Shaping a minibinder against a DUF2188 protein

The target is a DUF2188 domain-containing protein from an unclassified Phenylobacterium, or possibly one domain of it: MAKYAVFTIGQLWSLHSSEGWTRAYPTRAAAMAAAAEALTNEDEDSELHLQDETGFLVKARIENFLHP

The starting binder has 82 residues: SNELLHVLPVGPGEQGGRYDLSVILSEDKDPSDFSNARVYSFEPKSKKKLDKAVKILKDYKDKGKEITVDELEEIVEEIQNQ

A model of the two together, with the target as the first chain:
Amino acid sequence: MAKYAVFTIGQLWSLHSSEGWTRAYPTRAAAMAAAAEALTNEDEDSELHLQDETGFLVKARIENFLHP
Amino acid sequence: SNELLHVLPVGPGEQGGRYDLSVILSEDKDPSDFSNARVYSFEPKSKKKLDKAVKILKDYKDKGKEITVDELEEIVEEIQNQ
Repeated sequence: MAKYAVFTIGQLWSLHSSEGWTRAYPTRAAAMAAAAEALTNEDEDSELHLQDETGFLVKARIENFLHP
Repeated sequence: SNELLHVLPVGPGEQGGRYDLSVILSEDKDPSDFSNARVYSFEPKSKKKLDKAVKILKDYKDKGKEITVDELEEIVEEIQNQ
């Protein structure tokens, strides 16, 4: 249902939802942790996209961020 | 050409004490599909410039108007030079 993107915004990291809301975090790891938590409340069909070094959003395998 | 999916202003009350504007552009028309999307970020010099940029870009988004990367950069540059 909702899909998520993590990308930089200024010197912060943003978690953005396809539903239109955004939250900023001090680090990429914090934004990624928040994304993982948000995804536990979604169907398994939900997606996370991560900003690559060129600025494009690339779909990520969420499992890599749910393994501590 | 591209369509603006989201316009994301951040002001001084958002930590960091500065203005930031990020936009998500996509070649696809589906606002829930980030697969062909790219994030462009700008640092407006003032709240007035941030508000101006947001108003113009949200008009594009609300009307579903296509925008090129060159047009986006031109709009932001014009506002920043005012």

The target site is mostly strand. It offers nonpolar and aromatic side chains (Y4, A5, F7, I9, L12, F56, L57), polar ones (T8, H16, T22, H49, Q51) and G55, alongside the loop residues K3, G10, Q11 and S18.

Every structure and binding effect here, however believable, is computed and not measured. Each variant makes substitutions in the running best and is compared with it. At first that is the starting binder, which the model cannot place on the target with confidence.

1. What does S35N do in a binder loop? Result: it is predicted to be neutral, and the start remains the running best. Asparagine is longer than serine but still polar, and it only grazes target H49.

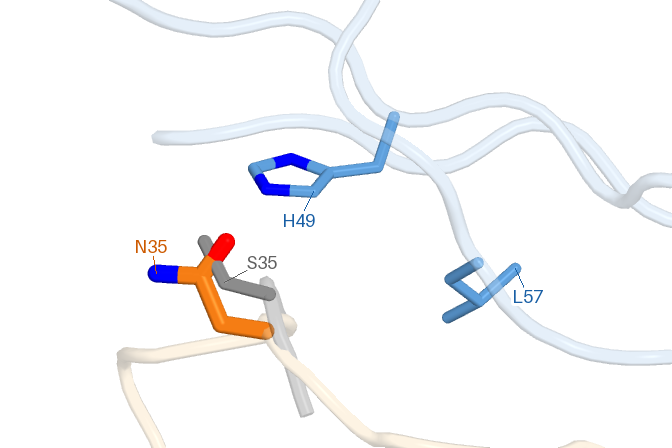
S35N near target H49 and L57, with the old side chain gray, the new one orange and target residues blue. Here and below, any dashes link polar atoms that lie close in one sampled model; the discussion ignores those that don't recur across predictions.

2. How does E14N fare in the binder's first strand? Result: predicted binding is about the same. Removing this negative charge leaves the binder's placement uncertain, and the substitution is not kept.

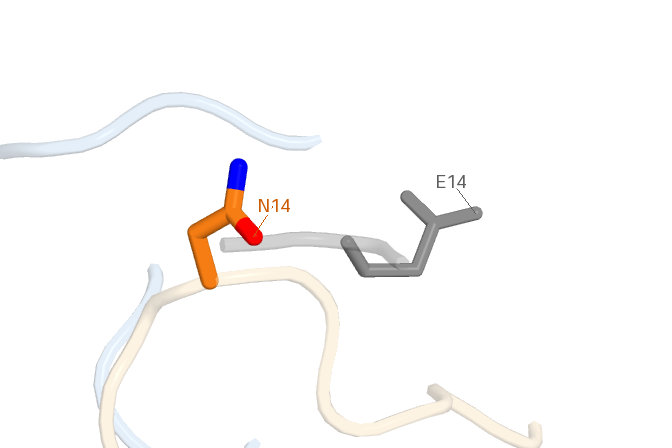
E14N, with the old binder laid onto the new pose and no target residue close enough to draw.

3. What happens with H6K, R18Y, A37L and V39N, spread over three binder strands? Result: predicted binding is weaker. The set moves a positive charge, adds bulk and makes a nonpolar position polar, but there are no reliable contacts to show which change matters.

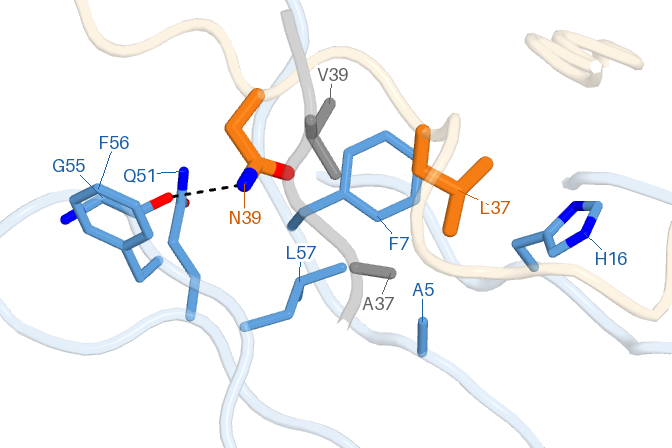
V39N and A37L with target residues including F7, Q51 and L57.

4. What about H6S, R18S, P31N and A37W? Result: this variant is inferior by the score. Two strand side chains shrink, another grows considerably, and a loop loses its proline. The docking stays unresolved, so the cause is unknown.

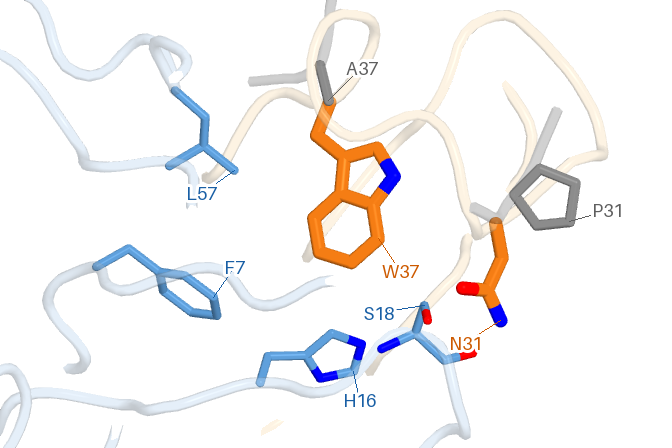
A37W and P31N with target F7, H16, S18 and L57.

5. What is the effect of S32D in a binder loop? Result: the substitution is predicted to be neutral and is set aside. An added negative charge does not settle the binder on the target.

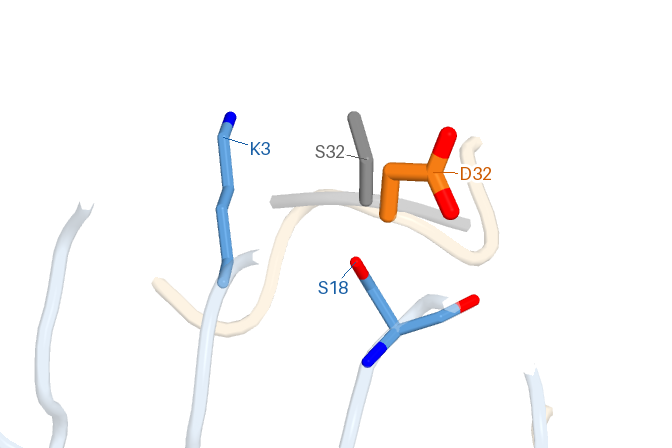
S32D with target K3 and S18.

6. How do H6Y, F34M, R38Y and V39P fare together? Result: they are predicted to be deleterious. Proline lacks the backbone NH that strands use for pairing, so V39P is a possible culprit, but it is neither tested alone nor seen in a trustworthy pose.

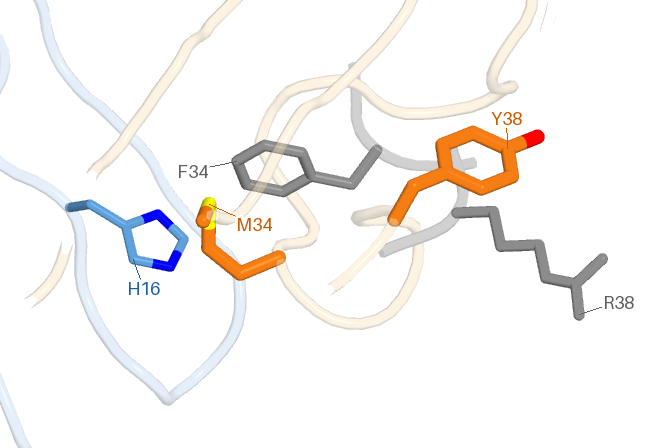
F34M and R38Y with target H16, the old binder laid onto the new pose.

7. What comes of L8Y, V10F, F34W and S35I? Result: predicted binding weakens. All four enlarge a side chain, in the first strand or a loop, yet the binder finds no definite position. Contacts cannot explain the drop.

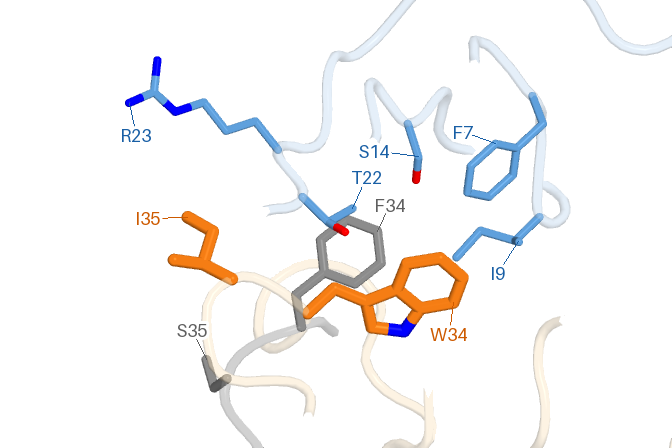
F34W and S35I with target residues including F7, I9 and T22, the old binder laid onto the new pose.

8. What does V10I do in the first strand? Result: the variant is about level by the score and is not kept. One extra carbon on a branched, nonpolar side chain leaves the pose in doubt.

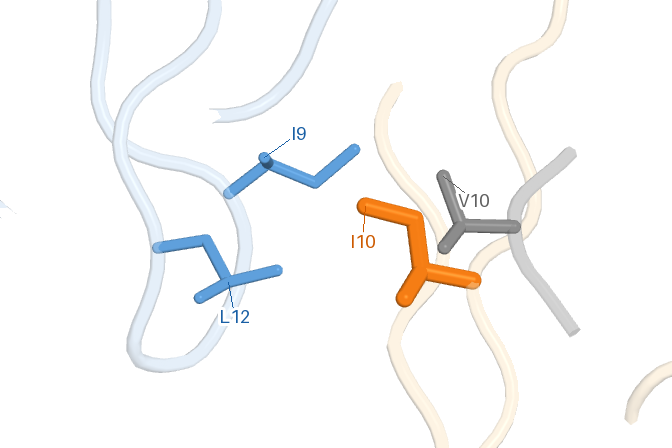
V10I with target I9 and L12.

9. What follows from D20S, I24L, P31K and R38D? Result: the combination is predicted to be deleterious. It alters charge at three positions and reshapes a nonpolar side chain, with no dependable interface to tell the effects apart.

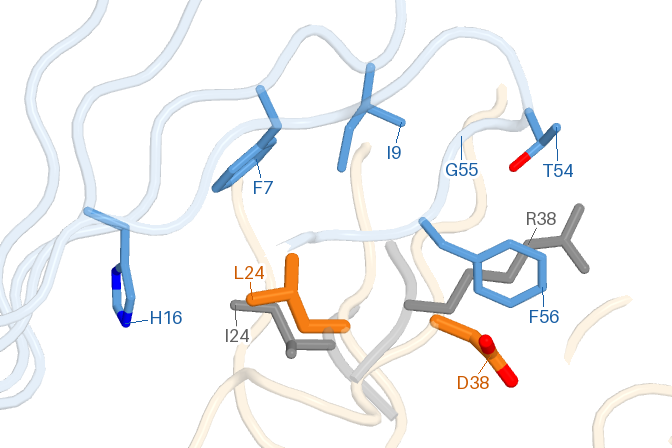
R38D and I24L with target residues including F7, I9 and F56.

10. How does Q15S fare in the first strand? Result: predicted binding is essentially unchanged. Shortening this polar side chain does not resolve the docking, and the start is still the running best.

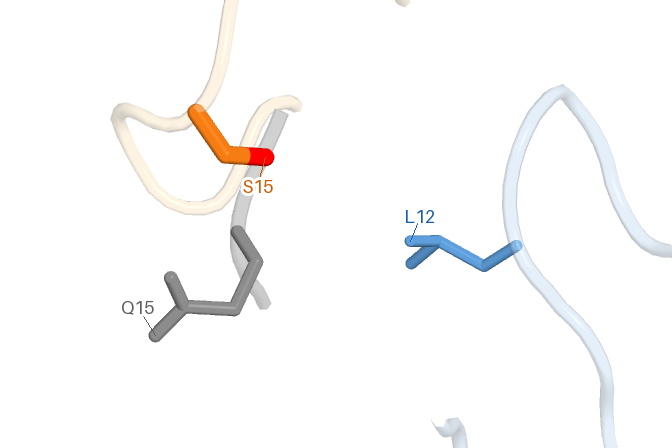
Q15S with target L12.

11. What happens with P9H, also in the first strand? Result: predicted binding is far stronger, and this variant becomes the running best. The binder now has a defined pose, in which its H9 packs against target F7, I9 and T22 and hydrogen-bonds to target S14.

Histidine suits such a mixed patch, offering a flat ring for packing and nitrogens for hydrogen bonds. Replacing proline also restores a backbone NH, which may help the strand form. This one substitution cannot separate the two explanations.

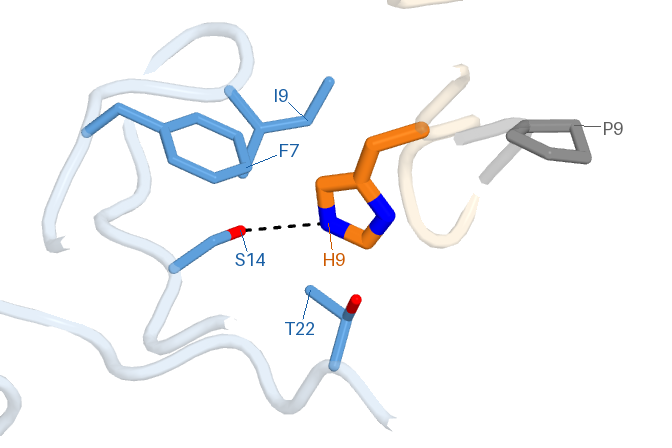
P9H with target F7, I9, S14 and T22.

12. What does N36G do in the loop before the third strand? Result: the variant is far inferior by the score and is discarded. Binder N36 has no lasting contact with the target, while the glycine just brushes target F56 and L57.

Elsewhere, binder S22 gains target I9 and binder F34 gains target S18, but binder H9 and S22 both lose target F7. Glycine may loosen the loop and let the binder slip on that aromatic ring.

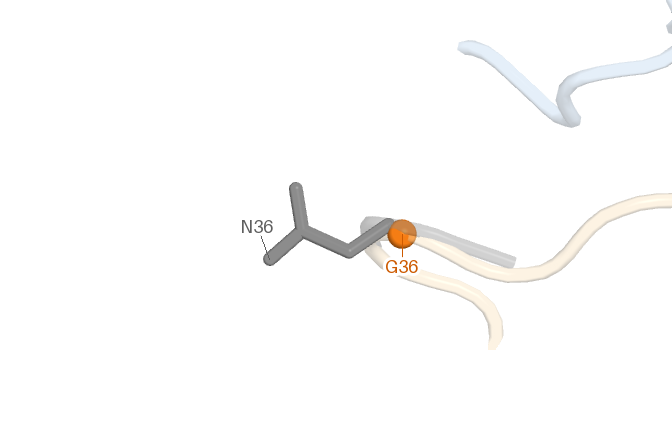
N36G, with no target residue close enough to draw.

13. How do V7L, H9R, S32Q and V39T fare together? Result: they are predicted to be strongly deleterious, and the running best stays. The pose becomes uncertain again.

Before the change, binder V7 rests on target H16, binder H9 holds its patch, and binder S32 lightly touches target K3 and S18. Binder V39 packs against target F7, Q51 and L57 and makes a backbone hydrogen bond with target G55. Trading the histidine ring for a long charged chain could be costly, as could putting a hydroxyl at position 39, but neither is isolated.

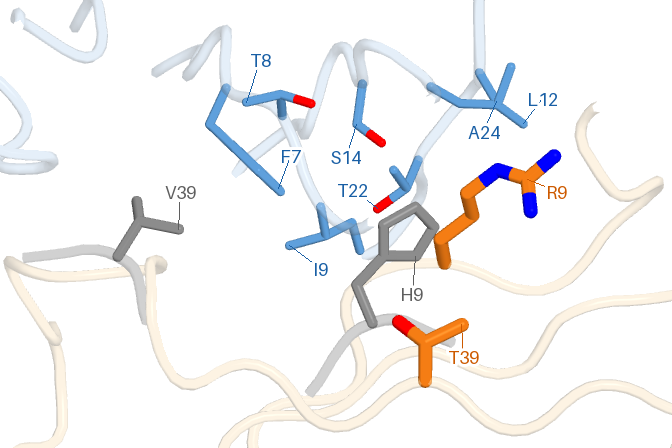
H9R and V39T with target residues including F7, I9, S14 and T22.

14. What comes of P12S, G13A, L21M and S32T? Result: predicted binding is stronger, and all four pass into the running best. Binder P12 packs on target L12, whereas the serine replacing it only skims target I9. Binder G13 has no steady contact, but alanine's methyl group settles against target I9. Position 21 barely reaches that isoleucine as either leucine or methionine. At position 32, serine's faint contacts with target K3 and S18 give way to threonine packing on target S18.

The neighbours adjust too. Binder Q15 picks up target L12, and binder S22 picks up target I9. Binder H9 gains target H16 as binder V7 loses it, and gives up target I9 and the hydrogen bond to target S14. The added methyl groups at 13 and 32 plausibly improve the fit, though the credit belongs to the set.

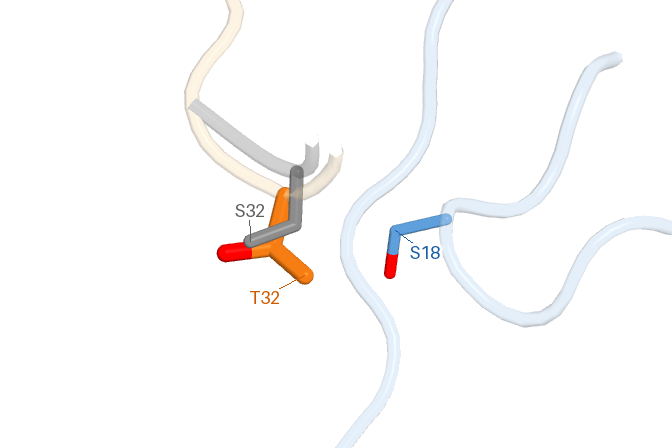
S32T with target S18.

15. What does F34M do on its own in the binder loop? Result: predicted binding is much weaker, so the phenylalanine stays. Binder F34 lies against target K3, Y4, A5, H16, S18, H49 and L57. Methionine keeps target Y4, A5, S18 and H49 but loses the rest.

Both side chains are hydrophobic, so shape is the likely difference: a broad, rigid ring can span a patch that a thin, flexible chain cannot. Size alone may not suffice either, since the earlier set containing F34W also falls short.

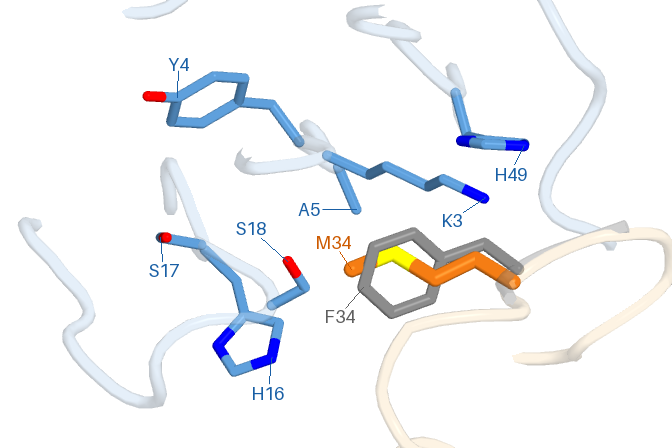
F34M with target residues including K3, Y4, A5, H16, S18 and H49.

16. What is the effect of L8N in the first strand? Result: it is predicted to be highly deleterious and is dropped. Binder L8 makes no steady target contact, while the asparagine packs against target F7 and I9 and hydrogen-bonds to target S14. Binder H6 also gains target H16 and a hydrogen bond to target T22, and binder V10 gains target I9.

However, binder H9 loses target H16, binder A13 loses target I9, and binder I24 loses target L57. This exchange suggests a shift to a less favorable arrangement, perhaps because the leucine supports the binder's own fold.

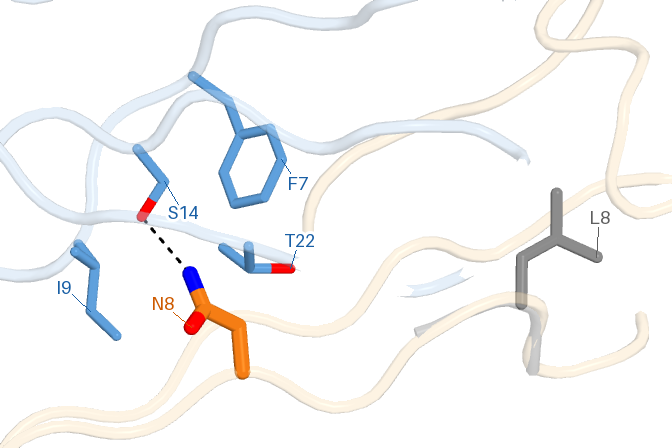
L8N with target F7, I9, S14 and T22, the old binder laid onto the new pose.

The overall best is variant 14, carrying P9H, P12S, G13A, L21M and S32T. Its interface is confidently modelled, and its predicted binding is far stronger than the start's.

Final sequence: SNELLHVLHVGSAEQGGRYDMSVILSEDKDPTDFSNARVYSFEPKSKKKLDKAVKILKDYKDKGKEITVDELEEIVEEIQNQ

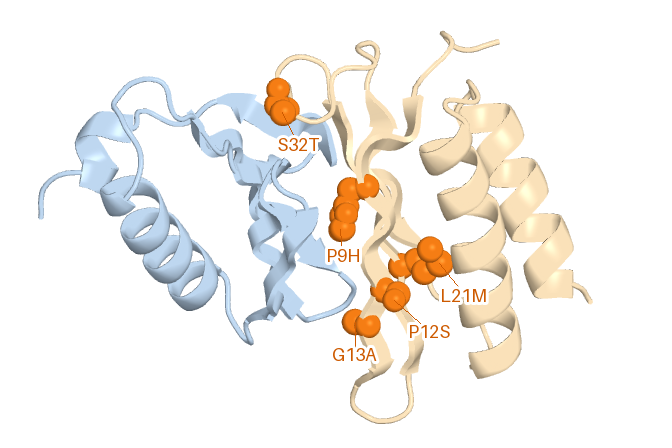
The final complex, with the target pale blue, the binder pale orange and side chains that differ from the start as orange spheres.

So what does this target want? The predictions favor a binder that pairs with an edge strand and covers the nonpolar surface beside it. Binder A37 and V39 make backbone hydrogen bonds to target L57 and G55, respectively, and binder R38 lies against target F56. The branched, nonpolar binder residues I24 and V39 both cover target F7 and L57.

The clearest side-chain preferences are phenylalanine at binder position 34, spanning its wide patch, and histidine over proline at position 9, which ends up against target H16. Small or polar side chains complete the modelled interface, though their individual worth is less certain. Binder A13, D20 and S22 gather around target I9, with the serine also touching target F7 and hydrogen-bonding to the backbone of target T8. Binder Q15 meets target L12, and binder T32 meets target S18.

The predictions disfavor methionine at binder position 34, glycine at 36 and asparagine at 8. The last two show that a residue with no steady target contact can still matter, and that new contacts may come at the expense of more useful ones.